A Minibinder for the Glucose Transporter Subunit IIA of Enterococcus: A Worked Example

The target was subunit IIA of the PTS glucose transporter from Enterococcus, possibly one domain of a longer chain. In bacteria, this family of proteins relays phosphate during sugar uptake. The binder was a small helical protein of 93 residues. Every structure and every binding effect described here was computed, not measured, and any of them could be wrong.

Target sequence: MGFFSRKEKLVAPVSGNLIPLSQVSDPVFSQGMMGEGFAVEPTNAKVVAPIDGVIKSIFPTKHALTLTSNQGRDLLIHIGIDTVQLKGVGFQVLVEEGQRVSSGESLVIFDCDQIKAEKLSDVVMVLFPEDKGIKLEVSEKKVSEGELLFKI
Starting binder sequence: MKPRFIERFIEAAERYLSPEQLERLREIFEAFRRAREEGGEPSPGELRRFQELPRVGMYFAFESFLFGLEESAEEEPDEEARELLEEARALRR

Computed backbone of the complex, before any changes:
């Protein structure tokens, strides 16, 4: 059991500046209301799968999706803050519900200019809303999409 | 007016919650309203059942409902219903 039990590899979903959720401007995320996780202030506009798994749901406004990892962890991938109000404008989803994905596989392309035109944050967050035992030591650093960040 | 807001919130939540979860949400909001009318608080059991609803589904139900109200031209939200929703959001942290 322990010999084949491996920690899952969690990679950066986008290139940019990795920050702790406590530094995100929205209290819903920074105060842990959506669980533990991390954020990346992006320098590119392509979001990749942060972990191997299956796409569970894609929200109608396309700014967020959920993924279930191979070990059954539920993740929320959330692009920007208050970006639900864009009503899908500026988001191009490259996957569908039920699709198996590998870490680093492209999920969503978003329009940074559209988000900035509405004066919204484009921070990309990876959250574990239902996992109360996860602990991540997040230090601010520059990361590249697909770069290994944590083994959970 | 208050029942109207609960039904509108349930409609906003239909996309994100199962029928069983929606019925539980309706029961919980009625319990919150009853507690406020009587000058009390929801019971620990009622709060636990509310906090056990899925975080993602509830987050998007709140988000969609609040932004949906901003687009509606029919009427503004009931102040009491808005306060109830904000308190409910705070209790889920």
């Amino acid at each position: 059991m322990g010999f084949f039990s491996r920690k899952e590899k969690l990679v950066a979903p986008v290139s940019g500046n990795l920050i702790p959720l406590s530094q995100v401007s929205d209290p819903v995320f920074s105060q842990g209301m959506m669980g533990e996780g991390f954020a990346v202030e992006p320098t590119n506009a392509k979001v990749v799968a942060p972990i191997d798994g299956v796409i569970k749901s894609i929200f109608p406004t396309k700014h967020a999706l959920t993924l279930t990892s191979n070990q059954g962890r539920d993740l929320l991938i959330h692009i920007g803050i208050d970006t639900v109000q864009l009503k899908g404008v500026g988001f191009q989803v490259l996957v569908e519900e039920g699709q198996r994905v590998s870490s680093g596989e492209s999920l969503v392309i978003f329009d940074c200019d559209q988000i900035k035109a509405e004066k919204l944050s484009d921070v990309v967050m990876v959250l574990f809303p239902e996992d109360k035992g996860i602990k991540l030591e997040v230090s601010e650093k520059k990361v590249s999409e697909g770069e290994l960040l944590f083994k959970i | 007016m208050k029942p109207r807001f609960i039904e509108r919130f349930i409609e906003a939540a239909e996309r994100y919650l199962s029928p069983e979860q929606l019925e539980r949400l309706r029961e919980i909001f009625e319990a919150f309203r009853r507690a406020r009318e009587e000058g009390g608080e929801p019971s620990p059991g009622e709060l636990r059942r509310f906090q056990e609803l899925p975080r993602v589904g509830m987050y998007f139900a709140f988000e969609s409902f609040l932004f949906g109200l901003e687009e509606s031209a029919e009427e503004e939200p009931d102040e009491e219903a808005r306060e109830l929703l904000e308190e409910a959001r705070a209790l889920r942290r």

In the starting model, the binder laid its fourth helix across the target. At one end of that helix, Arg55 rested against the target's Met34 and Pro129 and hydrogen-bonded to the backbone of Pro129, while its own backbone bonded to Glu130. Val56 also met Pro129. In the middle, Tyr59 lay against Phe29, Met34 and His78 of the target, and Phe60 covered Phe59 and Ala64. Further along, Glu63 and Phe67 touched Val84, and Glu71 formed a salt bridge with Lys87. Outside the helix, two loop residues helped: Tyr16 sat on the target's Phe59, and Arg93, at the chain's end, lay against Met33. The site was therefore a largely greasy surface with charged residues around it. Each mutant below was compared with the current lead, which at first was this starting design.

The first mutant carried a single swap in a binder loop, Y16I. It was predicted to bind worse, so the starting design remained the current lead. Tyr16 had rested its ring on the target's Phe59, whereas Ile16 was not placed with confidence. A likely reason is that isoleucine is greasy but has no aromatic ring to set against that phenylalanine.

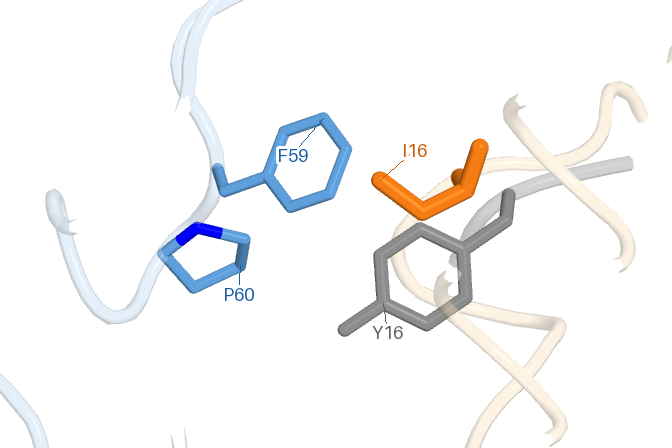
Y16I beside Phe59 and Pro60 of the target, with the old side chain in gray, the new one in orange and the target's residues in blue. In every panel, a dashed line is a polar contact in that particular model; some don't hold up in repeat predictions, and the text doesn't count them.

The next mutant combined Y59L, in helix 4, with L91F, in helix 5. The score ranked it superior, and it became the current lead. Leu59 kept the contacts with Phe29 and Met34 but gave up the one with His78, to which the binder's Glu63 now hydrogen-bonded. Neither Leu91 nor Phe91 held a lasting contact with the target. The new bond may have made up for the lost contact, but the two swaps were not tested apart.

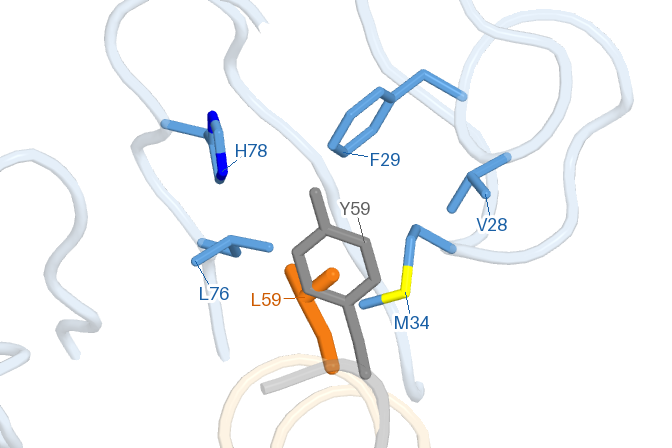
Y59L near Val28, Phe29, Met34, Leu76 and His78 of the target.

Four swaps followed on that lead: P54Y, V56F, L59Y and S64L. A large predicted loss resulted, and the lead stayed in place. Before the change, Val56 had filled a space by Thr66 and Pro129, Leu59 had covered Phe29 and Met34, and Pro54 and Ser64 had only grazed Glu130 and Phe59. Afterward the model could not settle on a binding position. Three of the four swaps brought in much larger side chains, so crowding is a plausible cause, though no single swap can be blamed.

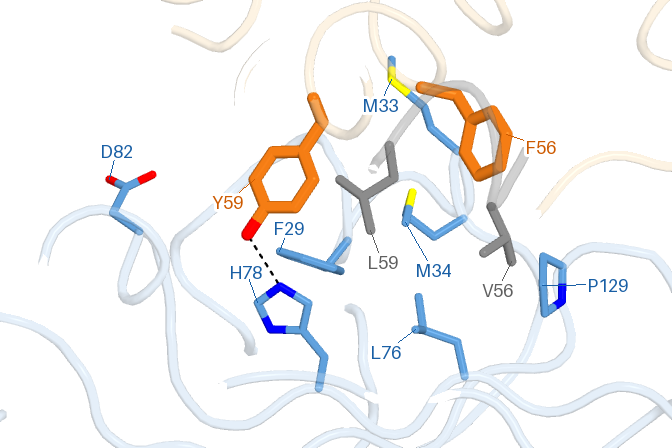
L59Y and V56F near Phe29, Met33, Met34, Leu76, His78, Asp82 and Pro129 of the target.

The next mutant joined R55E + E70Q + E74K + R92P. It was predicted to destabilize the complex strongly, and the current lead was kept. In that lead, Arg55 hydrogen-bonded to the backbone of Met33 and Pro129, Glu74 paired with Lys87, and Arg92 paired with Asp26 and Asp82; Glu70 merely skimmed Gln85. None of these contacts could be placed reliably in the mutant. E74K set a positive charge facing the positive Lys87, which probably hurt, although the other swaps may have hurt as well.

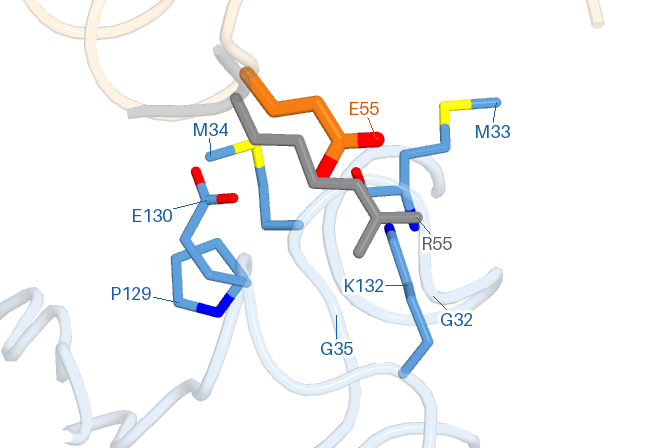
R55E near Gly32, Met33, Met34, Gly35, Pro129, Glu130 and Lys132 of the target.

R55L, F60I, E70D and E74I were then made together in helix 4. The predicted effect was strongly negative, and the lead did not change. Phe60 had been covering Phe59, Ala64, Thr66 and Leu76, Arg55 had been bonding to the target's backbone, and Glu74 had been paired with Lys87. The mutant's binding position was too uncertain to show what replaced them. Leucine and isoleucine cannot form the polar bonds of Arg55 or the salt bridge of Glu74, which may explain part of the loss.

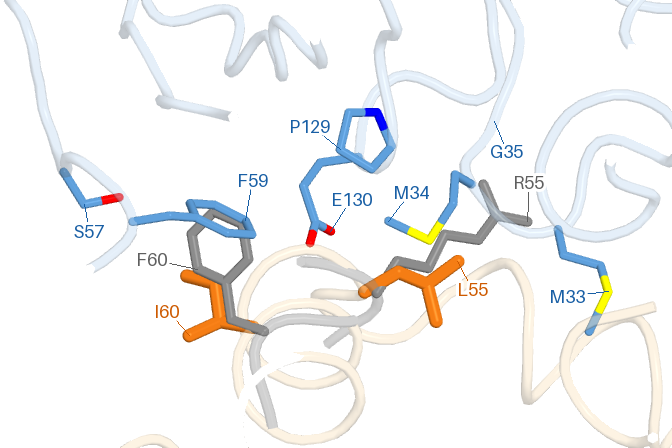
R55L and F60I near Met33, Met34, Gly35, Ser57, Phe59, Pro129 and Glu130 of the target.

A smaller combination, Y16H + R55M, came next. It too was predicted to bind far worse, leaving the lead as it was. Tyr16 had been resting on Phe59, and Arg55 had been touching Met33, Met34 and Pro129 while bonding to the backbone of Met33 and Pro129. No trustworthy contacts were left for either new residue. Methionine could still offer a greasy surface but not arginine's side-chain hydrogen bonds, a possible reason for the drop; the pair alone cannot show which swap mattered.

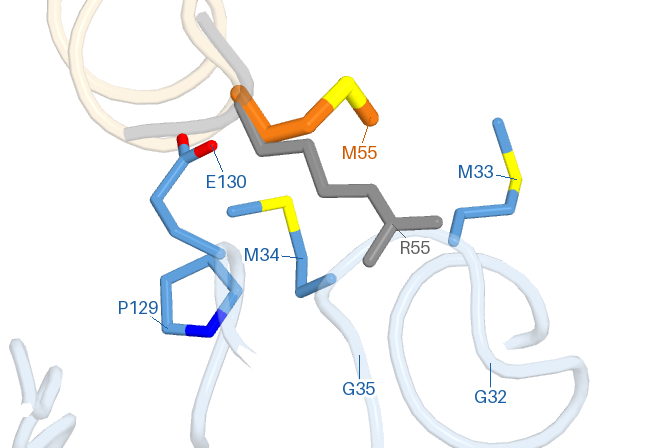
R55M near Gly32, Met33, Met34, Gly35, Pro129 and Glu130 of the target.

One swap in helix 4, F67L, was tried by itself. It gave a predicted gain and became the current lead. Phe67 had touched Thr61, Val84 and Lys87; Leu67 kept all three and added Phe59. Since this swap stood alone, the gain belongs to it. The smaller, still greasy leucine probably fitted this patch more closely than the phenylalanine ring did.

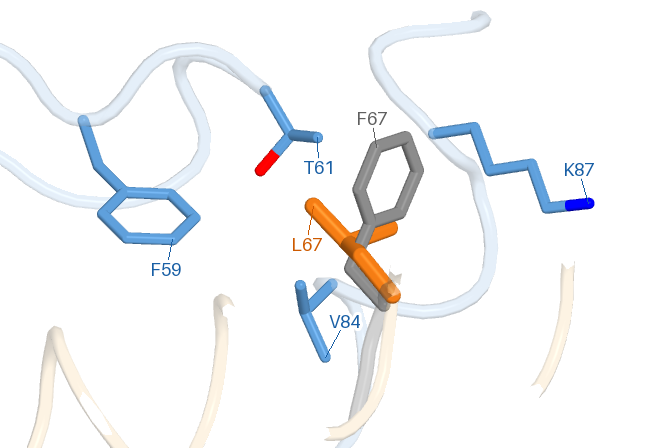
F67L near Phe59, Thr61, Val84 and Lys87 of the target.

The next mutant changed four helix 4 residues: R55A, L59Y, E70I and A73L. It was predicted to stabilize the complex and took over as the current lead. Ala55 lost arginine's side-chain bonds but still touched Met34, and its backbone bonded to Glu130. Tyr59 reached Val28, Phe29, Met34 and His78, and hydrogen-bonded to His78. Ile70 lay against Gln85, to which the binder's Arg89 now bonded, while residue 73 stayed clear of the target. There were losses too: Val56 no longer met Thr66, and Glu63 dropped its bond to His78. Tyrosine's mix of ring and hydroxyl suits a site that is both greasy and polar, which may have helped, but the gain belongs to the group.

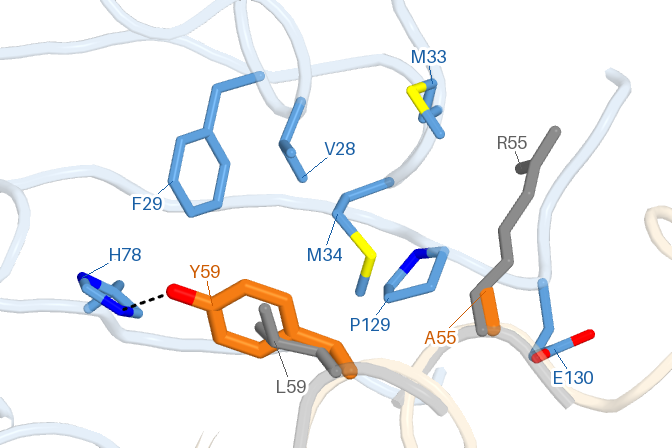
R55A and L59Y near Val28, Phe29, Met33, Met34, His78, Pro129 and Glu130 of the target.

Y16H returned, this time with F50L in helix 3 and L66Q in helix 4. This mutant was superior by the score and became the current lead. His16 rested on Phe59 just as Tyr16 had, perhaps because histidine is also aromatic. Residues 50 and 66 did not touch the target before or after. Elsewhere, the binder's Phe91 gained a contact with Met33. The contacts do not reveal which of the three swaps brought the improvement.

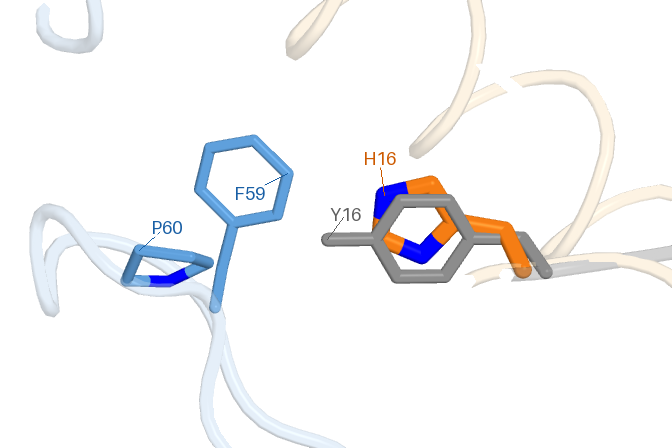
Y16H near Phe59 and Pro60 of the target.

P54S was a single swap in the loop just before helix 4. It was predicted to bind worse, and the lead was retained. Pro54 had lightly touched Glu130, and Ser54 did the same, so the contacts do not account for the loss.

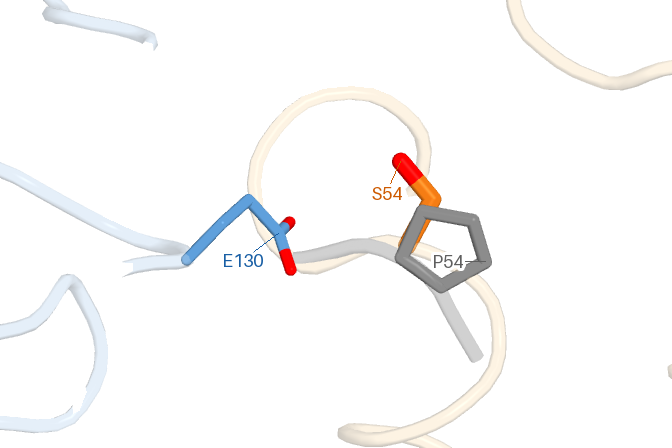
P54S near Glu130 of the target.

K2R changed a residue near the start of the chain. The predicted effect was neutral, and the lead was left unchanged. Neither Lys2 nor Arg2 had a lasting contact with the target, and both carry a positive charge, so little difference would be expected.

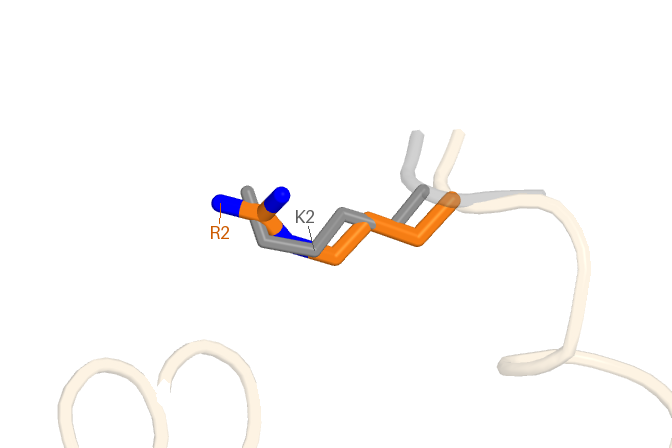
K2R, with no target residue close enough to be drawn.

S64F, R89Q, F91I and R93K were then combined. The mutant was far inferior by the score, and the lead held. Previously Ser64 had only grazed Phe59, Arg89 had hydrogen-bonded to Gln85, Phe91 had covered Val28 and Met33, and Arg93 had formed a salt bridge with Asp82. The mutant had no dependable binding position. A bulky phenylalanine where small Ser64 had sat close to Phe59 may have caused crowding, but the four effects cannot be separated.

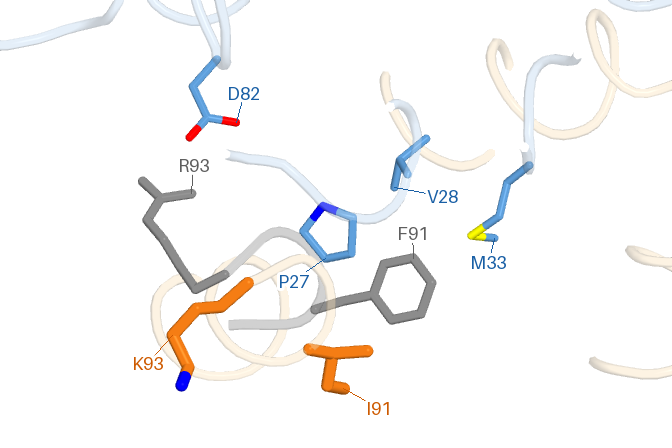
F91I and R93K near Pro27, Val28, Met33 and Asp82 of the target.

Another group of four was G45Q + P54L + F60G + L67E. It brought a severe predicted loss, so the lead was not replaced. Gly45 had not touched the target and Pro54 had done so only slightly, but Phe60 had covered Phe59, Ala64, Thr66 and Leu76, and Leu67 had met Thr61 and Val84. The new arrangement could not be modelled with confidence. Glycine has no side chain to fill the greasy space left by Phe60, a likely contributor among several.

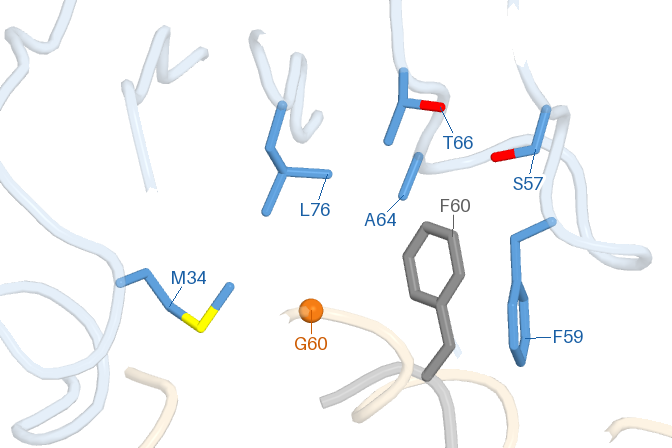
F60G, laid onto the earlier design's pose, near Met34, Ser57, Phe59, Ala64, Thr66 and Leu76 of the target.

P54S was tried again, now with Q21E in helix 2. The mutant was predicted to bind about as well as the current lead, which was kept. Residue 21 made no lasting contact in either form, and residue 54 still only skimmed Glu130. Nothing at the interface explains why this pair came out level when P54S alone had not.

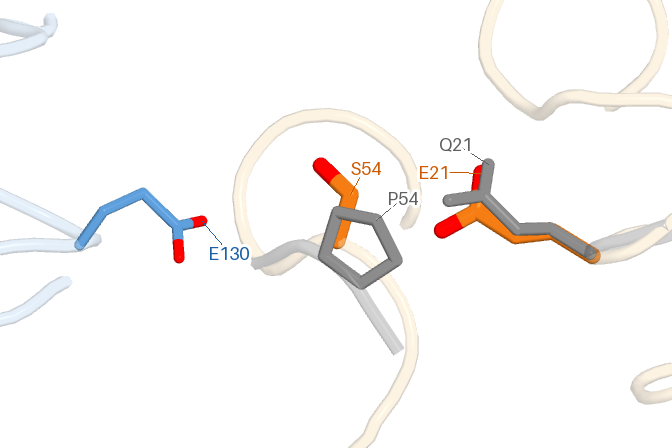
P54S and Q21E, with Glu130 of the target.

R93I replaced the last residue of the chain. It was predicted to destabilize the complex, and the lead stood. Arg93 had formed a salt bridge with Asp82, but Ile93 found no lasting partner. Phe91 also lost its contact with Met33, and Arg92 no longer lay against Asp26, although it had not been changed. Isoleucine has no charge to offer an aspartate, which probably explains much of the loss.

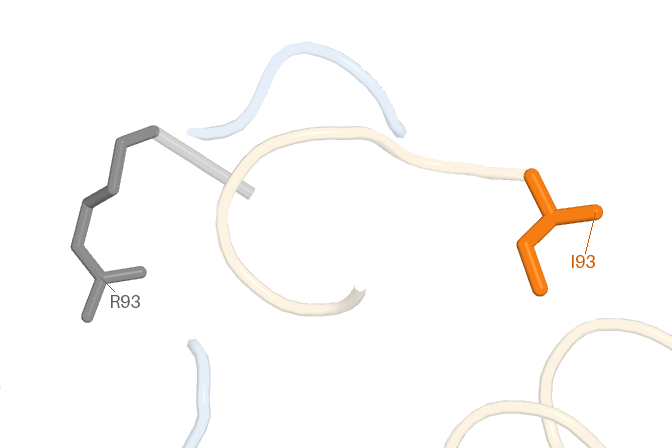
R93I, with the old binder laid onto the new pose and no target residue close enough to be drawn.

The last mutant joined H16N, A55Q, Y59R and R92A. It was predicted to bind far worse, and the lead was not displaced. It altered His16 on Phe59, Ala55 by Met34 and Glu130, Tyr59 among Val28, Phe29, Met34 and His78, and Arg92 in its salt bridges with Asp26 and Asp82. No reliable contacts remained. Y59R would have put a positive charge among greasy residues, a plausible source of trouble, but its share is unknown.

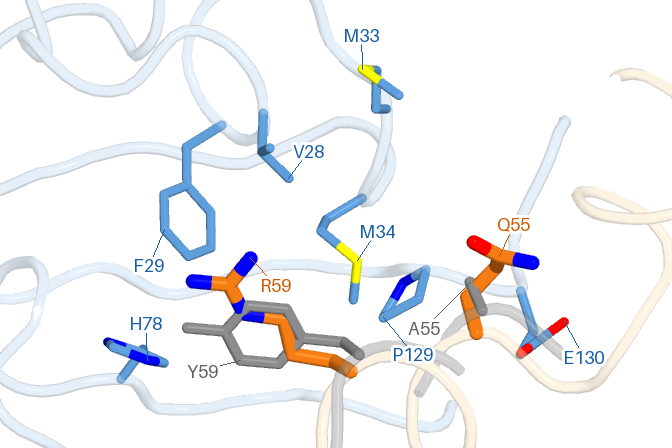
Y59R and A55Q near Val28, Phe29, Met33, Met34, His78, Pro129 and Glu130 of the target.

The overall best was therefore the mutant that brought in Y16H, F50L and L66Q on top of the earlier accepted swaps. It was predicted to bind far better than the starting design, with a confidently modelled interface.

Final binder sequence: MKPRFIERFIEAAERHLSPEQLERLREIFEAFRRAREEGGEPSPGELRRLQELPAVGMYFAFESFQLGLIESLEEEPDEEARELLEEARAFRR

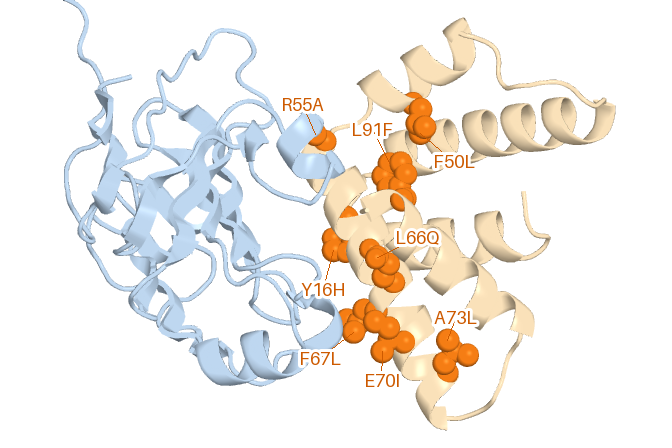
The whole final complex, with the target in pale blue, the binder in pale orange and the side chains that differ from the start as orange spheres.

Taken together, the predictions favor a binder whose fourth helix covers the target's greasy center with well-fitted side chains. Position 67 gives the clearest lesson, since leucine alone improved on phenylalanine there. Position 60 appears to want its phenylalanine, and position 56 its compact valine, though their replacements were tried only in groups. Position 59 accepted leucine in one setting and tyrosine in another; tyrosine, in the final design, also bonds to His78. Position 55 worked as arginine and later as alanine, while glutamate, leucine, methionine and glutamine appeared only in mutants that fared badly.

At position 16, an aromatic residue facing Phe59 is favored: isoleucine alone was worse, and histidine was accepted as part of a group. Around the edge, charge should be matched. Arg93 facing Asp82 has direct support from a single swap, while Arg92 facing Asp26 and Asp82, and Glu74 facing Lys87, rest on contacts and on grouped losses. Phe91, over Val28 and Met33, and Arg89, bonded to Gln85, also belong to the final interface, with less certain individual value.

What to avoid, on these predictions, is losing the charge at position 93 or the ring at position 16. Large residues at position 64 and like charges facing Lys87 are also doubtful, though never tested alone. Proline is the safer choice at position 54, for reasons the contacts do not show.